Antibody Fv variants against a BlaI/MecI/CopY family regulator

The surface this antibody Fv covers is a patch of helices and loops, with a mix of hydrophobic, polar and charged side chains, on a BlaI/MecI/CopY family transcriptional regulator from the Bacillus cereus group.

Target sequence: MGNKQTKLTEREHKVLSFISYGKENAITVKDIIAVIGGTDEEIRAIVRRLIEKHGYLVGSSNRIGRSGYYRPETNEEKAEAVSKLEKRAAEILKRANIMRNLPL

Starting design: VH: QVQLVQSGAEVKKPGSSVKVSCKASGYTFTDHDMHWVRQAPGQGLEWIGVILLEDDTEAYNQKFKGRATITADKSTSTAYMELSSLRSEDTAVYYCARLAKRGRHRIYYLDVWGQGTLVTVSS VL: QIQLTQSPSSLSASVGDRVTITCSASSSVYFMYWYQQKPGKAPKAWIYKTSNLESGVPSRFSGSGSGTDYTLTISSLQPEDFATYYCQQASGLLFTFGGGTKVEIK

The two are predicted to dock like this:
Amino acid sequence: MGNKQTKLTEREHKVLSFISYGKENAITVKDIIAVIGGTDEEIRAIVRRLIEKHGYLVGSSNRIGRSGYYRPETNEEKAEAVSKLEKRAAEILKRANIMRNLPL
Amino acid sequence: QVQLVQSGAEVKKPGSSVKVSCKASGYTFTDHDMHWVRQAPGQGLEWIGVILLEDDTEAYNQKFKGRATITADKSTSTAYMELSSLRSEDTAVYYCARLAKRGRHRIYYLDVWGQGTLVTVSS
Amino acid sequence: QIQLTQSPSSLSASVGDRVTITCSASSSVYFMYWYQQKPGKAPKAWIYKTSNLESGVPSRFSGSGSGTDYTLTISSLQPEDFATYYCQQASGLLFTFGGGTKVEIK
């Protein structure tokens, strides 16, 4: 039960089909929208569900010329993708702690 | 061997449409995306669009959006490109070409090309 | 949209010369791809991922570059190298080709 991926909607399947294996093959949300339509918010929400609900491994890249989403294939790529999310979370928590201590 | 064989040359009048076929052999048709590229006489290569044969999703160069339609028939391993509302500047050789892969990695270049189909648009 | 500018548009050189063709992108790209096209023939994949030669490509060919600036070099030009060379990049599914460089043998 814990290791089965849930069924994708047709739209979720189409988004996943554009997300290629390998960091160098990352695709932007803009490029996905150019083909299947929708909004930035919808596509990002689909990617979030692919990870959280459906159990697909999806990373993001900020490399100039290769920004966007990709599917990690190696333990190195997986670790990099996870570390990027952890780094963002830490930065958000740091900001919240600073704000907590700021005067009105 | 991996091969893409295209339909023969066509002569068309302005305002009409043309549909070029591209039959694939020597590989699993649905494993590779299929691109279309054209080349006007004495000019460079111009990308038209692509079909993702896994699920028939299409994407087009904005220049051709609304005029170009890329389709496929998986039962015959044949891709098609149709261009409507033809003008003299659409006179070109039209190529199909497949996207390269290494395993399940797309490599974003065209490793096998069809022989080309000359489409001449003249009044 | 990323635009690719090839330079020169044409050149003539002697057998044995070192020839360098450049491709400049309007913004940074990760990889450049190159095709060789002989008159009356379909293009052939020649160099992929900037510097990797396709099977059967002679070792006198090389590719290099990063960011916006990429090159194809022929270390010692041969008569069979008469062709037009095109660079290409991809942004997701969207392909862009350079205008081509025609190489003529003197």

All structures and all changes in binding are computed, and none has been checked by experiment. Numbering is sequential along each chain. Antibody residues are marked heavy or light, and unmarked residues belong to the target. Each step is built on and compared with the baseline, the best design up to that point.

Step 1. The paired swap heavy Leu52Tyr/light Ser91Arg, in CDR-H2 and CDR-L3, ranks lower than the starting design. Both side chains grow, but neither design can be placed reliably on the target, so contacts cannot explain the result and neither swap can be singled out.

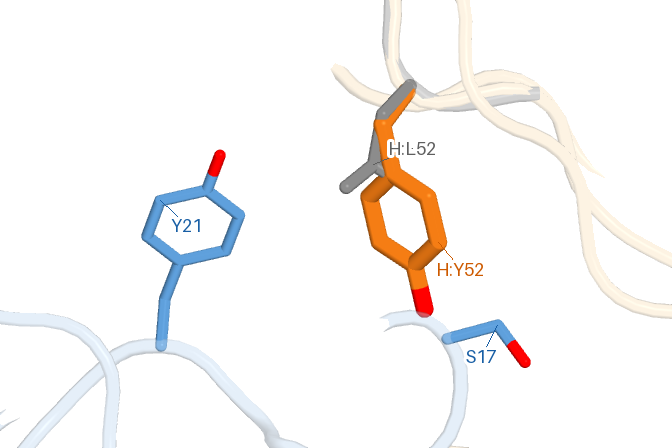
Heavy Leu52Tyr near Ser17 and Tyr21, with the old binder laid onto the new pose, the old side chain gray, the new one orange and target residues blue. Only one of the repeated predictions is pictured each time, with dashes for its possible hydrogen bonds; a bond that most other predictions lack is treated as absent in the text.

Step 2. Heavy Arg106Asp, in CDR-H3, is predicted to be damaging. It reverses a charge and shortens the side chain, but the binding geometry is uncertain before and after, which leaves the cause open.

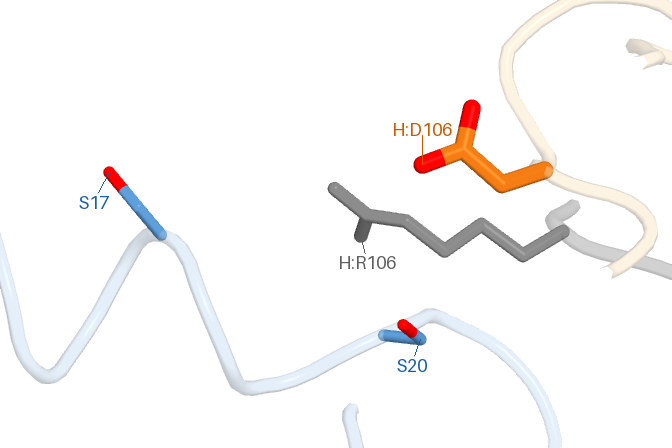
Heavy Arg106Asp with target Ser17 and Ser20.

Step 3. Light Ser91Asn, in CDR-L3, ranks about level with the start. The amide only grazes Asp31 and Arg66, perhaps too lightly to matter. The starting design remains the baseline.

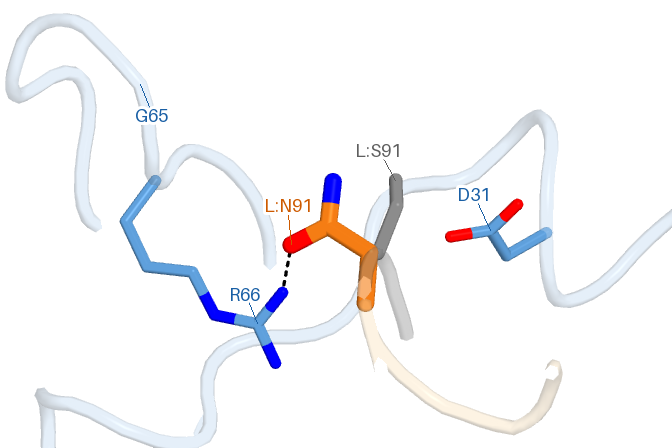
Light Ser91Asn beside target Asp31, Gly65 and Arg66.

Step 4. Heavy Asp55Tyr, in CDR-H2, ranks far higher and becomes the baseline. Where the aspartate design has no dependable placement, the tyrosine lies against Ser17, hydrogen bonds to Arg71 and makes a backbone hydrogen bond to His13. A ring tipped with a hydroxyl plausibly suits this spot because it can cover the helix while reaching a polar partner in a loop.

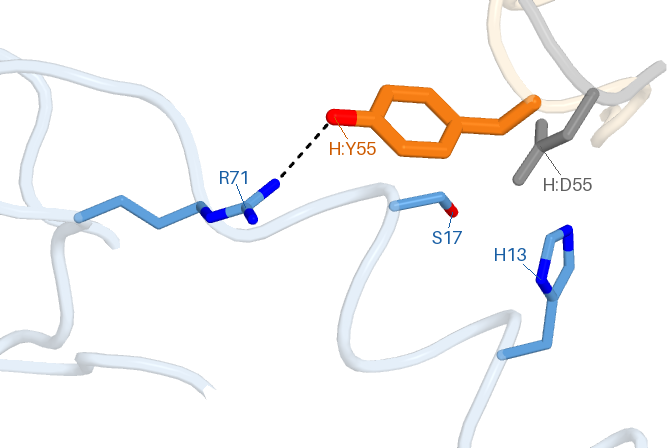
Heavy Asp55Tyr with target His13, Ser17 and Arg71, the old binder superimposed on the new pose.

Step 5. With heavy Thr57Ile, also in CDR-H2, the modelled interface deteriorates sharply. The threonine nestles against Lys14, Ser17 and Phe18 and hydrogen bonds to Ser17, whereas the isoleucine design loses its well-defined pose. Isoleucine is similarly branched but larger and without a hydroxyl, so crowding or the missing hydrogen bond may be responsible.

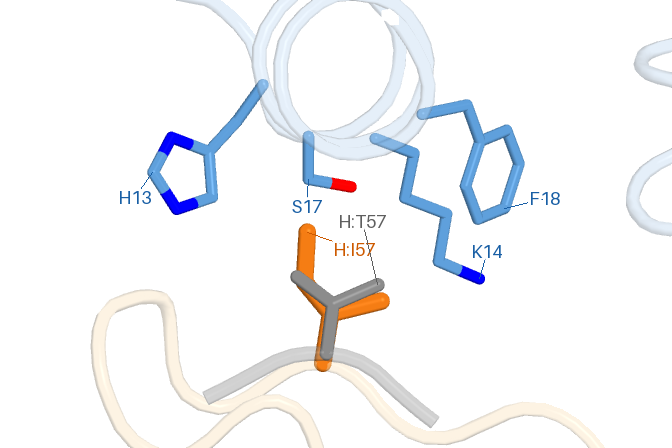
Heavy Thr57Ile among target His13, Lys14, Ser17 and Phe18.

Step 6. Heavy His105Ser/light Tyr30Ser, in CDR-H3 and CDR-L1, comes out behind in the prediction. Heavy His105 hydrogen bonds to Glu24, Asn25 and Glu73 and rests against Glu24; its replacement bonds to Glu73 and the Tyr21 backbone. Light Tyr30 packs and hydrogen bonds with Arg63, which serine scarcely reaches. Either loss could contribute.

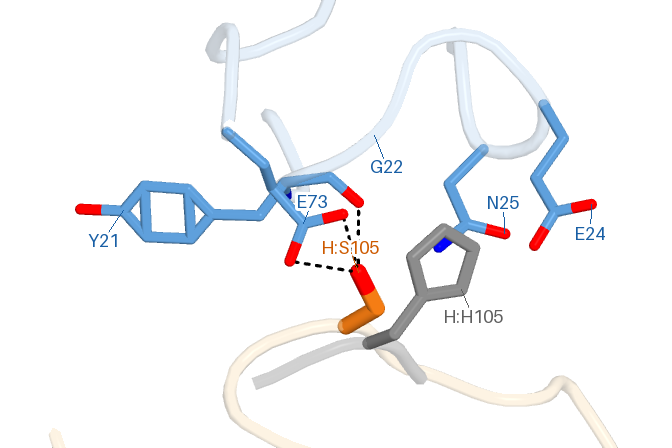
Heavy His105Ser, from the paired swap, with target Tyr21, Glu24, Asn25 and Glu73.

Step 7. Heavy His105Ser alone also ranks lower. Here the serine hydrogen bonds to Asn25, Glu73 and the Tyr21 backbone, but again misses Glu24. This swap is therefore a setback even with the light chain untouched, possibly because serine is too short to span the two glutamates.

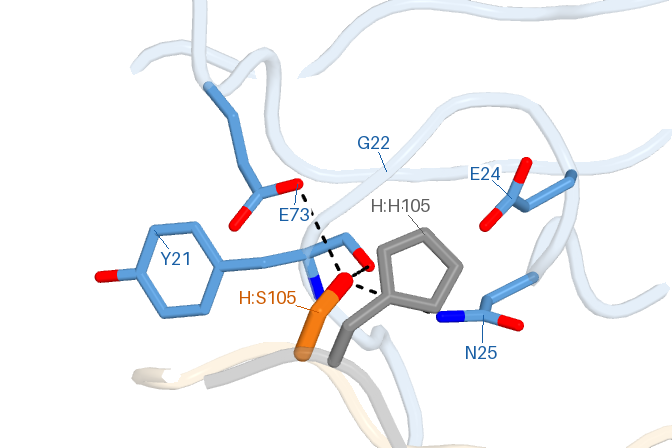
Heavy His105Ser on its own, with target Tyr21, Glu24, Asn25 and Glu73.

Step 8. Heavy His105Tyr is expected to reduce affinity. The tyrosine keeps a hydrogen bond to Glu24 and leans on Gly22, Asn25 and Glu73, but the bonds to Asn25 and Glu73 disappear, as does the packing of heavy Thr57 against Ser17. Added bulk seems a poor substitute for polar contacts across this acidic patch.

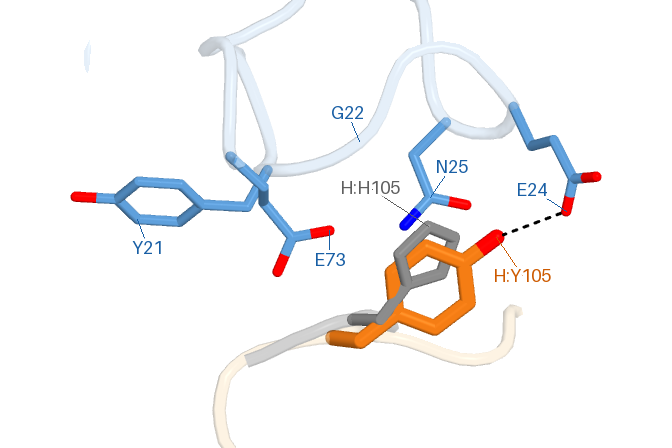
Heavy His105Tyr with target Gly22, Glu24, Asn25 and Glu73.

Step 9. Light Gly92Tyr, in CDR-L3, is predicted to be damaging. Glycine just brushes Ile27 and Asp31, while tyrosine presses against Asp31. Meanwhile light Ser91 loses its hydrogen bond to Asp31 and heavy Thr57 its packing with Lys14, suggesting that making room for the ring shifts the antibody.

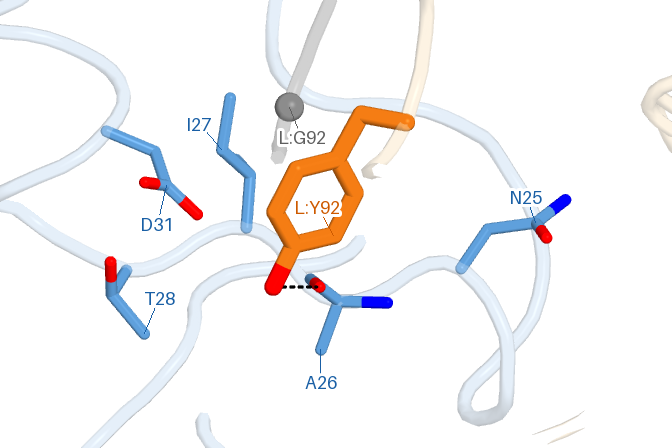
Light Gly92Tyr near target Asn25, Ile27 and Asp31.

Step 10. Heavy Arg104Ile, in CDR-H3, ranks far lower. The arginine both lies against Tyr21 and hydrogen bonds to it, and with isoleucine no convincing pose emerges. A shorter, branched hydrocarbon probably cannot fill that double role. The baseline is still the design from step 4.

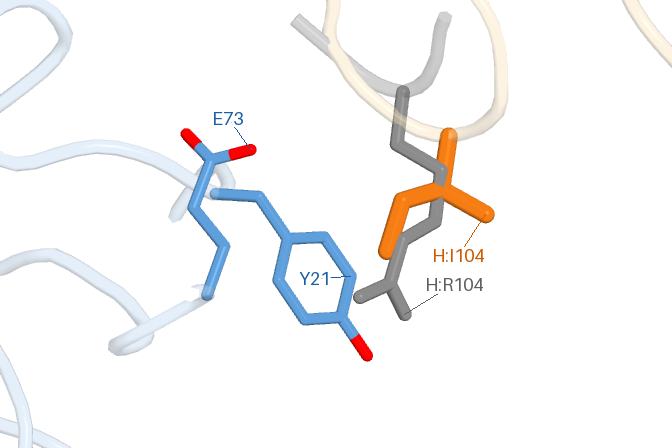
Heavy Arg104Ile with target Tyr21 and Glu73.

Step 11. Heavy His105Arg/light Tyr30Asn comes out far ahead in the prediction, and both swaps are carried forward. In place of histidine's hydrogen bonds, heavy Arg105 forms salt bridges with Glu24, Glu73 and Glu77 and packs against Glu73. Light Asn30 sits against Arg66, giving up the tyrosine's contacts with Arg63, and heavy Thr57 slips off Phe18. A long, positive side chain among glutamates is an appealing explanation, but neither swap is tested alone, so the credit belongs to the pair.

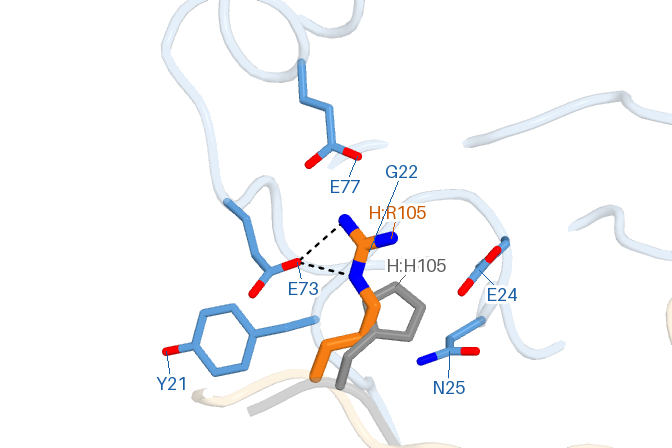
Heavy His105Arg with target Glu24, Asn25, Glu73 and Glu77.

Step 12. With light Leu93Pro, in CDR-L3, the modelled interface improves, giving a new baseline. Leucine meets Phe18, while proline meets both Phe18 and Val35. Wider hydrophobic contact, and perhaps a stiffer loop, appears to outweigh losing the salt bridge from heavy Arg105 to Glu77 and the hydrogen bond from heavy Arg106 to Ser20.

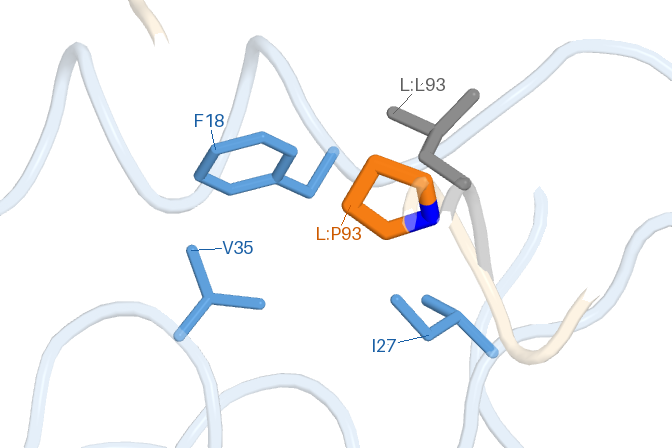
Light Leu93Pro beside target Phe18, Ile27 and Val35.

Step 13. Heavy Tyr55Leu is expected to reduce affinity and is not kept. Leucine preserves the backbone hydrogen bond to His13 and the contact with Ser17, but neither packs against His13 nor bonds to Arg71. Heavy Thr57 also trades Lys14 for Phe18. Hydrophobic bulk alone seems insufficient here, and together with step 4 this points to tyrosine's combination of reach, flat surface and polar tip.

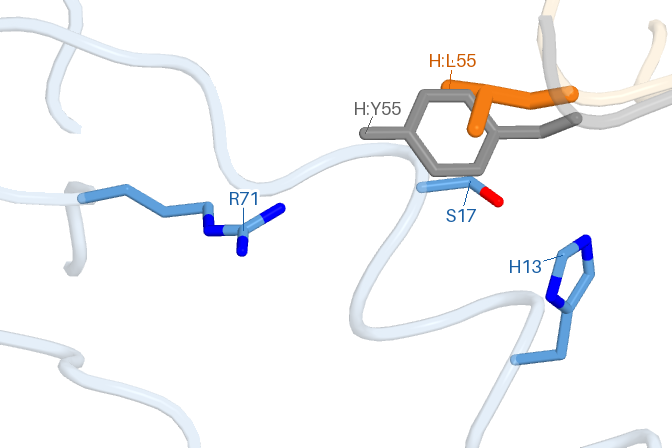
Heavy Tyr55Leu with target His13, Ser17 and Arg71.

Step 14. Light Asn30Arg is predicted to be tolerated, with no clear gain, so the asparagine stays. In the current baseline it hydrogen bonds to the Glu24 backbone and touches Gly65. Arginine instead packs against Glu24 without a salt bridge, and heavy Arg105 gains packing there too. The exchanges seem to cancel.

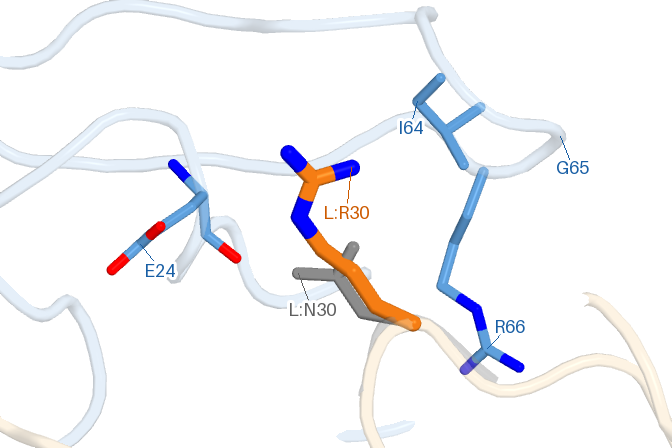
Light Asn30Arg near target Glu24, Ile64, Gly65 and Arg66.

Step 15. Light Lys49Arg, in CDR-L2, ranks about the same, leaving the baseline unchanged. Arginine retains lysine's salt bridge with Glu24, packs against it and adds a hydrogen bond to Asn25. Heavy Arg104 gains a salt bridge with Glu73, and heavy Arg105 gains one with Glu77 along with packing against Tyr21. The contacts do not explain why these additions bring no advantage.

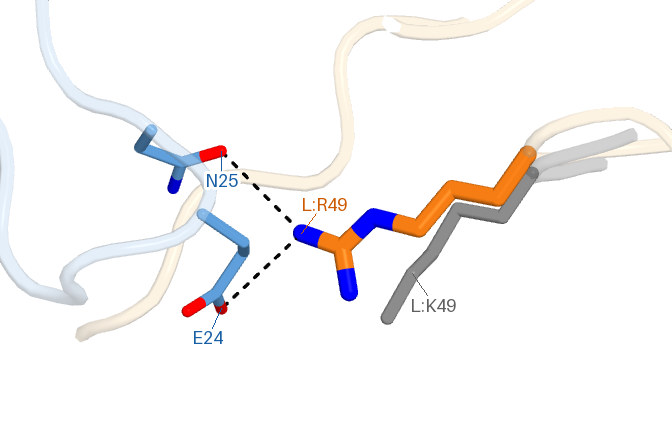
Light Lys49Arg with target Glu24 and Asn25.

The best design overall is that of step 12, carrying heavy Asp55Tyr/His105Arg and light Tyr30Asn/Leu93Pro. It ranks far higher than the start, and its interface is predicted with confidence.

Final design: VH: QVQLVQSGAEVKKPGSSVKVSCKASGYTFTDHDMHWVRQAPGQGLEWIGVILLEYDTEAYNQKFKGRATITADKSTSTAYMELSSLRSEDTAVYYCARLAKRGRRRIYYLDVWGQGTLVTVSS VL: QIQLTQSPSSLSASVGDRVTITCSASSSVNFMYWYQQKPGKAPKAWIYKTSNLESGVPSRFSGSGSGTDYTLTISSLQPEDFATYYCQQASGPLFTFGGGTKVEIK

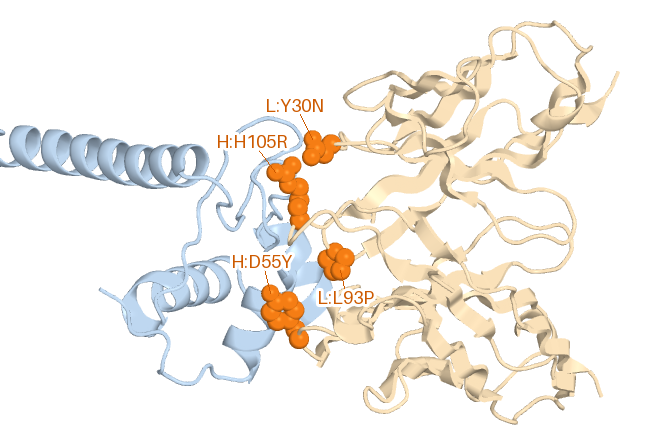
The whole final complex, with the target pale blue, the antibody pale orange and the side chains that differ from the start as orange spheres.

Along the helical face at His13, Lys14, Ser17 and Phe18, the predictions favor side chains that both pack and hydrogen bond: tyrosine at heavy 55, reaching Arg71, and threonine at heavy 57, bonding to Ser17. Heavy Leu52 and heavy Ala59 add nonpolar cover over Phe18. The patch of Phe18 and Val35 favors proline over leucine at light 93, with light Leu94 alongside on Val35.

On the target's loops, the predictions favor long, basic side chains: arginine at heavy 104 against Tyr21, and arginine at heavy 105 bridging Glu24 and Glu73, though its gain is seen only together with the replacement of light Tyr30. Lysine or arginine serves about equally at light 49, as does asparagine or arginine at light 30. Heavy Arg106, heavy Tyr108 and light Phe31 complete the contacts around Ser20, Glu24 and Asn25.

The predictions weigh most strongly against isoleucine at heavy 57 or 104 and aspartate at heavy 55. They also disfavor leucine at heavy 55, serine or tyrosine at heavy 105, tyrosine at light 92 and, in the uncertainly placed starting design, aspartate at heavy 106 and the pair heavy Leu52Tyr/light Ser91Arg. Extra contacts alone do not ensure a higher rank; the favored designs keep hydroxyl-bearing side chains on the helix, compact nonpolar ones over Phe18 and Val35, and positive charge facing the glutamates.